An acidic surface broken up by hydrophobic patches poses a chemical problem: a binder must cover the oily parts without leaving nearby carboxylates stripped of water and unpaired. This site, on a DUF1997 domain-containing protein from Mycobacteriaceae, is such a surface. All structures and binding changes described here are computed predictions, not laboratory observations.

The target sequence is: MTGVPALSADCLGWARAAGFVHRTDDIAGVVEFRSEMGAPIRYVVRRPARDRLELVEVDELGDERLVLFVAEMKVLERYLFGLFGDDIRAEVELPFVELRWDRDALAEGYEIDDSSPGYQILTGSGSGPVAAVPRSEVGLLALVPLSHFLGWSLAALKRSFLDESFRPLLAADGSYAQPELRKPT

The starting design, a 71-residue minibinder, is: MSIPRKMLLELYESYRSAGILEGAEIEKGNDYYLATKFIPLPSGATLRIKYNFELSFRGLRAVIRRKILPP

Folding the sequences together gives this model.
């Protein structure tokens, strides 16, 4: 147990723009997000270990559902950008866009590890596990887009969620774009 | 129809059969269902309720969004 997770000001601001007010609970060691618009679901972030961050949903009865766990805060924050980004798009009347999530759309350098009981795991080739979700028919809905988010800056992700056509994350034909790579020396 | 698409349809149909979407304007896209209700308020404002049925980063669920529209 390592105390309250330290989320960035950018992430907390993005959540606030989506209508979620955060609160820290120093005794429980969590950050909690609640909707101002009356959604009964709360989101709770905790860090039970140095290399484990958890995001859970808590319903109005107090029942918890694990959304995912990740090894690093930067991965969690990108997931949260996606989570809250959908609410921001709806609030500003931008169209819904279903980001591709089939296995063939996975970003280069990532794999899905289905061998663990109960979980599907996004794994970086040569770098290991980055995120895990409970196994389900729709588990890749989070993992495939997340594999792309990891290749973009938060500024570029913000621009994408505020763009009608999700540029620059998506190319003009609707496929995932490649982030610009630094030229080799 | 794929299994996730079938699950989405079943979720939409469960709301419809429960009467929750009665009187709503329904928009069906290639990959979503959107039901919108408009409820007039005594003040002259309108409560708009949107029920979004979509496969999104948030997963498979009905997302309900409310907004007060001025007169």
């Amino acid at each position: 147990m390592t105390g309250v997770p330290a989320l960035s000001a950018d992430c907390l601001g993005w959540a606030r723009a989506a209508g979620f007010v955060h609160r820290t609970d120093d005794i429980a060691g969590v950050v909690e997000f609640r909707s101002e618009m009356g959604a009964p679901i709360r989101y709770v972030v905790r860090r039970p270990a140095r290399d484990r961050l958890e995001l859970v949903e808590v319903d109005e009865l107090g029942d918890e559902r694990l959304v995912l766990f990740v090894a690093e805060m930067k991965v969690l924050e990108r997931y949260l950008f996606g989570l809250f980004g959908d609410d921001i798009r709806a609030e500003v009347e931008l169209p819904f866009v279903e980001l591709r999530w089939d296995r063939d759309a996975l970003a280069e350098g990532y794999e899905i590890d289905d061998s663990s009981p109960g979980y599907q795991i996004l794994t970086g080739s040569g770098s290991g596990p980055v995120a895990a979700v409970p196994r389900s028919e729709v588990g890749l809905l989070a993992l495939v887009p997340l594999s792309h988010f990891l290749g973009w800056s938060l500024a570029a992700l913000k621009r994408s969620f505020l763009d009608e056509s999700f540029r620059p994350l998506l190319a003009a034909d609707g496929s995932y774009a490649q982030p610009e790579l630094r030229k080799p020396t | 129809m794929s299994i996730p698409r079938k699950m989405l349809l079943e979720l939409y149909e469960s709301y419809r059969s429960a009467g929750i979407l009665e009187g709503a304007e329904i928009e069906k896209g290639n990959d979503y269902y959107l039901a919108t209700k408009f409820i007039p308020l005594p003040s002259g404002a309108t409560l708009r309720i949107k029920y979004n049925f979509e496969l999104s980063f948030r997963g498979l669920r009905a997302v309900i969004r409310r907004k007060i529209l001025p007169p």

Each step makes two mutations in the reference, the best design so far. They carry forward only if the variant becomes the new reference.

## Step 1: D31F and R61F

Binder Asp31, in a loop, lies near the target's like-charged Glu98. Binder Arg61, on strand 4, forms a salt bridge with target Glu57 but also sits close to target Arg65. The predicted status of D31F with R61F is affinity greatly diminished, with no reliable pose. Removing repulsions apparently cannot make up for losing a salt bridge and putting rings among charges.

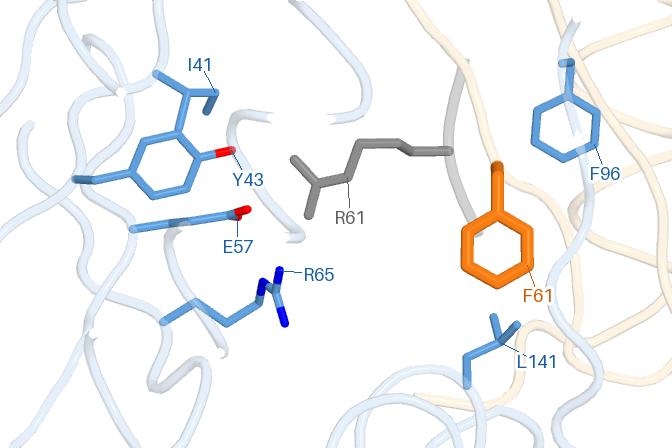
R61F is overlaid on the earlier pose near target Tyr43, Glu57 and Arg65, with the old side chain gray, the new one orange and target residues blue. These views use one predicted model apiece and draw its polar contacts as dashes; only those that persist from model to model count as bonds in the text.

## Step 2: I3M and R65W

Ile3, on the binder's first helix, rests against target Glu137. The binder's own Arg65, on strand 4, pairs with target Asp87 and touches Ala90. I'd call I3M with R65W a heavy loser for predicted binding. No convincing complex emerges, plausibly because tryptophan adds bulk and offers Asp87 no charge.

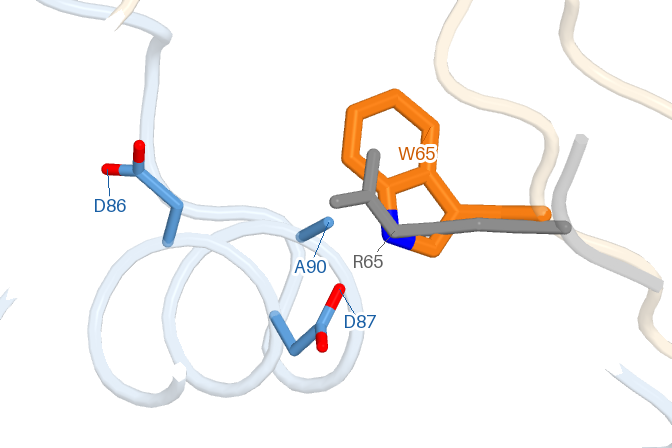
R65W is shown beside target Asp86, Asp87 and Ala90.

## Step 3: R5N and M7H

On the binder's first helix, Arg5 pairs with target Glu98 and Met7 leans on target Glu137. With R5N and M7H, the binder likely ranks far below the reference. Its placement becomes uncertain; the lost charge or the less adaptable histidine could be responsible.

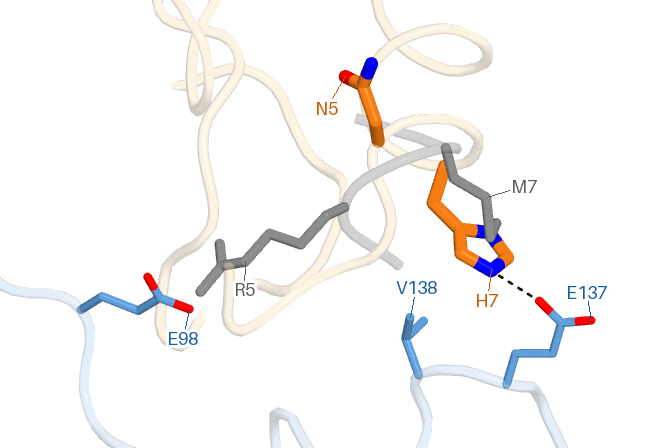
M7H and R5N are shown with target Glu98, Glu137 and Val138.

## Step 4: N30K and R66L

Binder Asn30, in a loop, has no lasting target contact, while Arg66 on strand 4 grazes target Met37. With N30K and R66L, the binder is predicted to hold the target more firmly, and this becomes the reference.

Leu66 now nestles against Met37, Lys30 still lacks a steady partner, and binder Lys50 loses its salt bridge to target Glu93. Matching leucine to a nonpolar methionine is a plausible gain, though extra charge at Lys30 might also help.

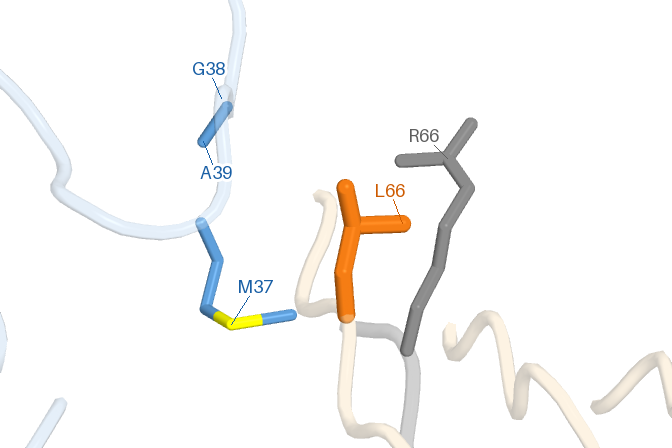
R66L is shown beside target Met37, Gly38 and Ala39.

## Step 5: M7R and R65K

Binder Met7 touches target Glu137, and binder Arg65 both pairs with target Asp87 and lies against it and Ala90. The predicted status of M7R with R65K is affinity diminished versus the reference.

Arg7 adds a salt bridge to Glu137, and binder Phe57 gains a backbone hydrogen bond to target Asp86. However, Lys65 keeps only the salt bridge, binder Ile3 leaves Glu137, and binder Lys67 loses a pairing with target Glu91. These losses seem to outweigh the gains.

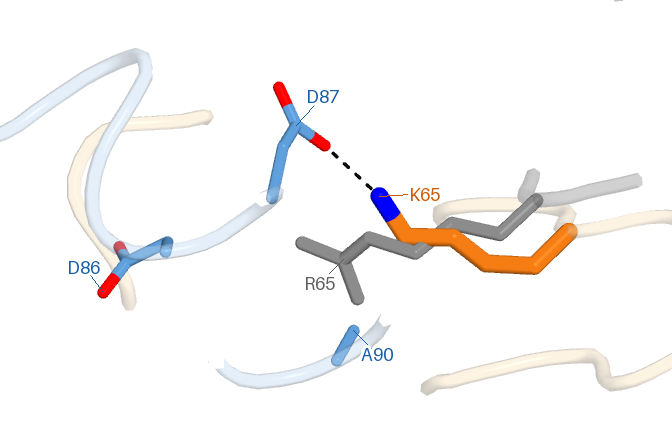
R65K is shown beside target Asp86, Asp87 and Ala90.

## Step 6: P4A and L55Y

Pro4, in the binder's first helix, sits against target Trp101, and Leu55 on strand 3 meets target Leu141. I'd call P4A with L55Y a loser for predicted binding by a wide margin. There is no dependable pose, perhaps because two nonpolar contacts are disturbed at once.

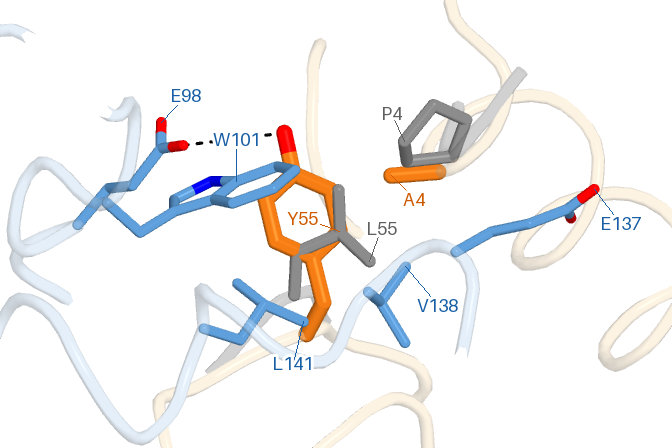
L55Y and P4A are shown with target Trp101, Val138 and Leu141.

## Step 7: L55F and R65D

Binder Leu55 contacts target Leu141, while binder Arg65 engages target Asp87 and Ala90. With L55F and R65D, the binder is expected to rank far below the reference. It finds no settled position. An aspartate facing Asp87 would turn attraction into repulsion, so the phenylalanine cannot be judged separately.

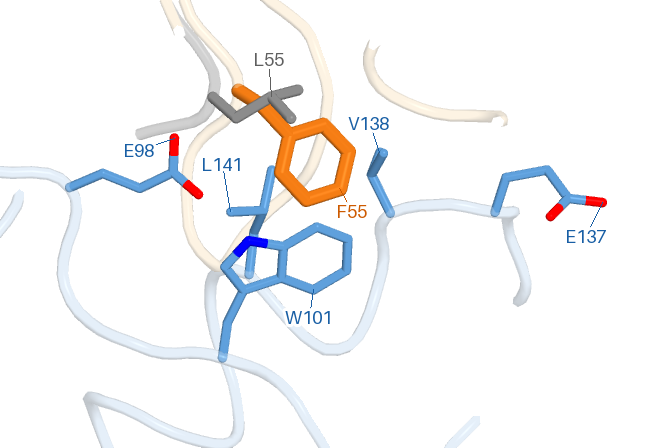
L55F is overlaid on the earlier pose near target Trp101, Val138 and Leu141.

## Step 8: Y32H and F57V

Binder Tyr32, on strand 2, only brushes target Phe96. Binder Phe57 reaches from a loop to target Tyr79, Gly82, Leu83, Ala142, Pro145 and Phe149. With Y32H and F57V, the modelled binder grips the target more firmly and becomes the reference.

His32 now lies against Phe96. Val57 retains Gly82, Pro145 and Phe149, and its backbone hydrogen-bonds to Tyr79. Smaller side chains may let the binder seat better, though neither mutation can claim the credit alone.

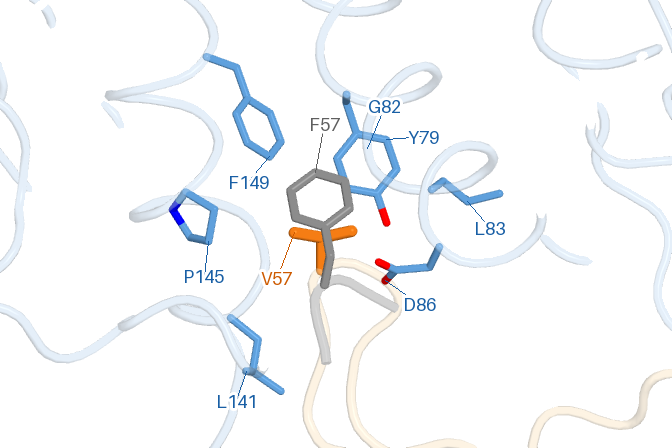
F57V is shown among target Tyr79, Gly82, Leu83, Pro145 and Phe149.

## Step 9: I3H and E22K

Binder Ile3 touches target Glu137, whereas Glu22, in a binder loop, makes no persistent contact. The predicted status of I3H with E22K is affinity sharply diminished. Without a trustworthy pose, the contacts cannot say which mutation is responsible.

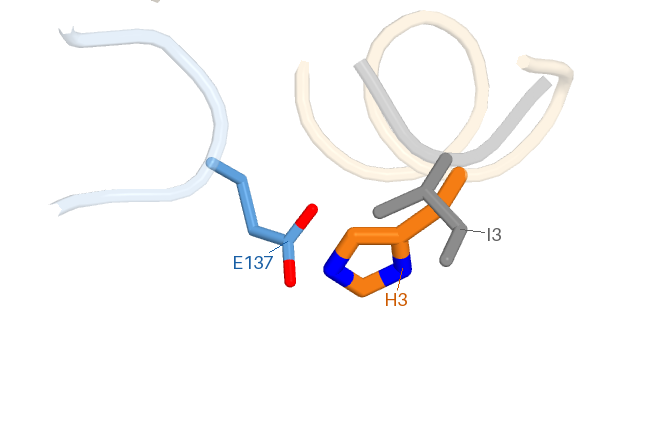
I3H is overlaid on the earlier pose beside target Glu137.

## Step 10: E22K and N52L

Neither binder Glu22 nor Asn52, on strand 3, consistently touches the target. I'd call E22K with N52L a major loser for computed binding.

Leu52 reaches target Phe96, while Lys22 stays unengaged. Among other shifts, binder Lys50 regains target Glu93, but binder Glu54 nears the like-charged target Asp86, and binder Arg58 loses hydrogen bonds to target Tyr43 and the Leu83 backbone. Suspicion falls on E22K, shared with step 9.

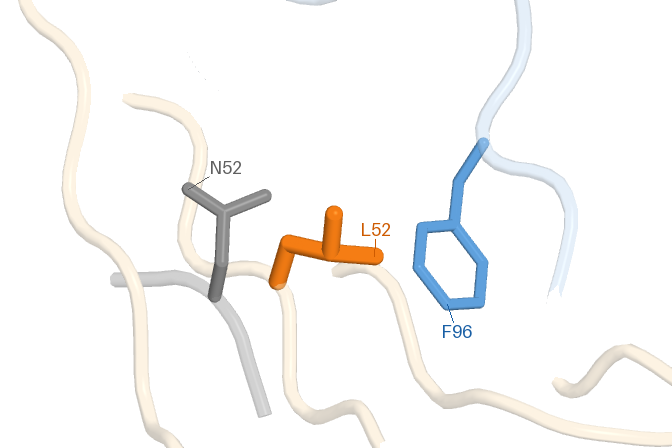
N52L is shown beside target Phe96.

## Step 11: E54Y and R65A

Binder Glu54, on strand 3, lies against target Phe96, and binder Arg65 meets target Asp87 and Ala90. With E54Y and R65A, the binder likely ranks far below the reference. No credible pose is predicted. Alanine can replace neither arginine's charge nor its reach, and tyrosine may also crowd Phe96.

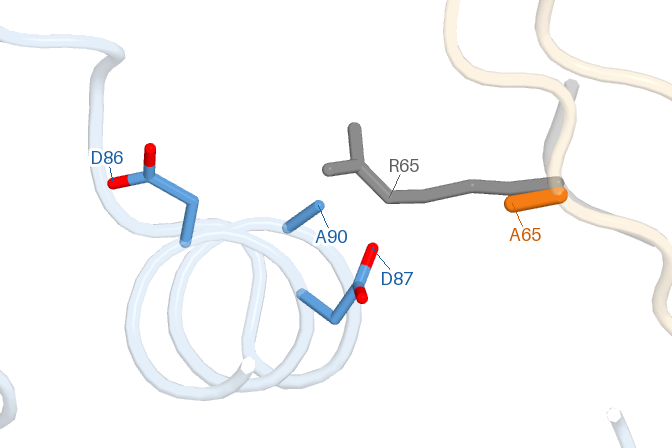
R65A is overlaid on the earlier pose near target Asp86, Asp87 and Ala90.

## Step 12: I3H and N52L

Binder Ile3 rests on target Glu137, and binder Asn52 has no regular partner. With I3H and N52L, the binder is predicted to hold on more firmly, so both join the reference.

His3 keeps the Glu137 contact and adds a hydrogen bond, which isoleucine's side chain cannot make. Leu52 covers target Phe96, binder Met7 reaches target Val138, and the backbones of binder Lys30 and Asp31 bond to target Glu98. In exchange, binder Arg5 and Leu55 release Glu98, and Val57 leaves target Phe149.

Both mutations fare badly alongside E22K on the same background, which implicates E22K, although no direct contact explains its cost.

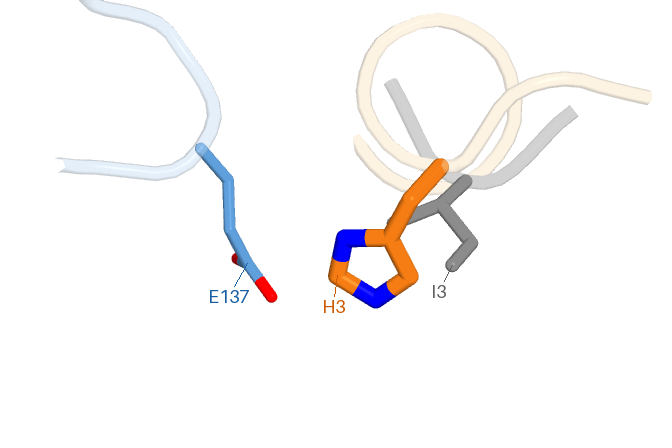
I3H is shown beside target Glu137.

## Step 13: V57A and R65S

Binder Val57 touches target Tyr79, Gly82, Ala142 and Pro145, while binder Arg65 still pairs with target Asp87. The expected status of V57A with R65S is affinity greatly diminished. The pose is unresolved, probably because shortening both side chains gives up packing and a salt bridge together.

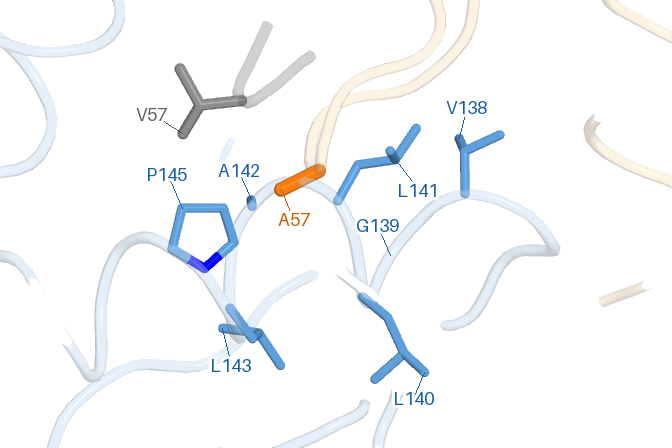
V57A is overlaid on the earlier pose near target Leu141, Ala142 and Pro145.

## Step 14: R48A and L60F

Binder Arg48, on strand 3, pairs with target Glu93, and Leu60 on strand 4 skims target Leu141. I'd call R48A with L60F a severe loser for modelled binding. No clear binding mode remains; the missing charge, the added bulk or both may be the cause.

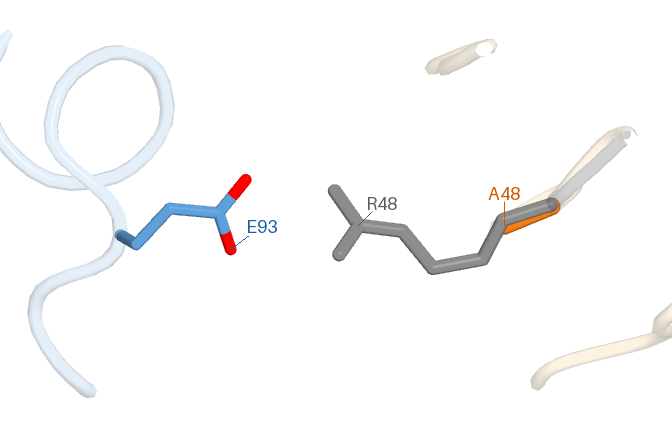
R48A is overlaid on the earlier pose beside target Glu93.

## Step 15: R5Q and V57F

Binder Arg5 now only grazes target Trp101, and binder Val57 occupies the patch around target Tyr79 and Pro145. With R5Q and V57F, the binder is predicted to rank below the reference.

Gln5 finds no stable contact, and binder Met7 loses target Val138. Phe57 extends to target Leu83, Leu146 and Phe149 but lacks the backbone hydrogen bond to Tyr79. As in step 8, that bond may matter more than broader packing, though R5Q also removes a positive charge.

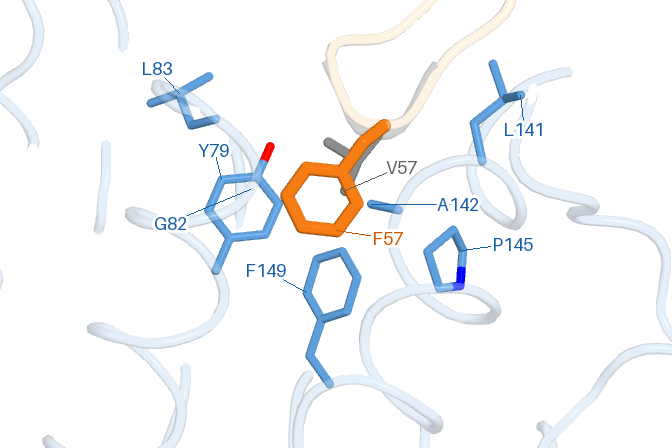
V57F is shown among target Tyr79, Leu83, Ala142, Pro145 and Phe149.

## Step 16: S56V and K67Y

Binder Ser56, in a loop, lightly touches target Asp86, Phe96 and Leu141. Binder Lys67, on strand 4, pairs with target Glu93. With S56V and K67Y, the predicted hold is far weaker. The binder cannot be placed reliably, perhaps because tyrosine forfeits the salt bridge or branched valine strains the loop.

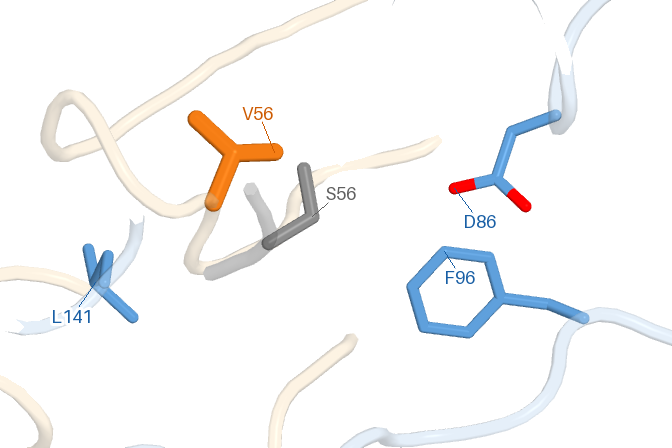
S56V is overlaid on the earlier pose near target Asp86, Phe96 and Leu141.

## What this target wants

The best design comes from step 12. It carries I3H, N30K, Y32H, N52L, F57V and R66L, and is predicted to bind far better than the start, with a confidently modelled interface.

Its sequence is: MSHPRKMLLELYESYRSAGILEGAEIEKGKDHYLATKFIPLPSGATLRIKYLFELSVRGLRAVIRLKILPP

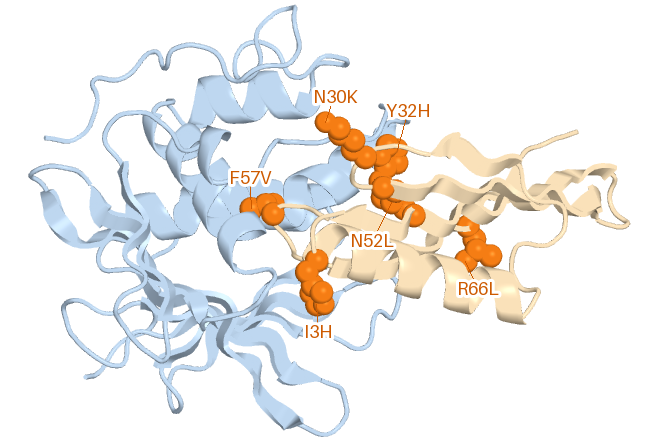
The final complex shows the target in pale blue and the binder in pale orange, with side chains that differ from the start as orange spheres.

The predictions favor positive side chains facing the target's acids: binder Arg48 and Lys67 at Glu93, Arg58 and Arg65 at Asp87, and Arg61 at Glu57. Every variant replacing binder Arg65 loses ground, the one with lysine least.

For the hydrophobic patches, they favor modest nonpolar side chains: binder Pro4 on target Trp101, Leu52 on Phe96, Leu55 on Leu141, and Val57 by Tyr79 and Pro145. Where packing and hydrogen bonding meet, histidine appears to suit, with binder His3 at target Glu137 and His32 at Phe96 and Glu98.

They disfavor E22K, swapping those positive residues for neutral or acidic ones, and introducing large aromatics at the interface. Because every mutation is tested in a pair, these preferences remain inferences about individual positions.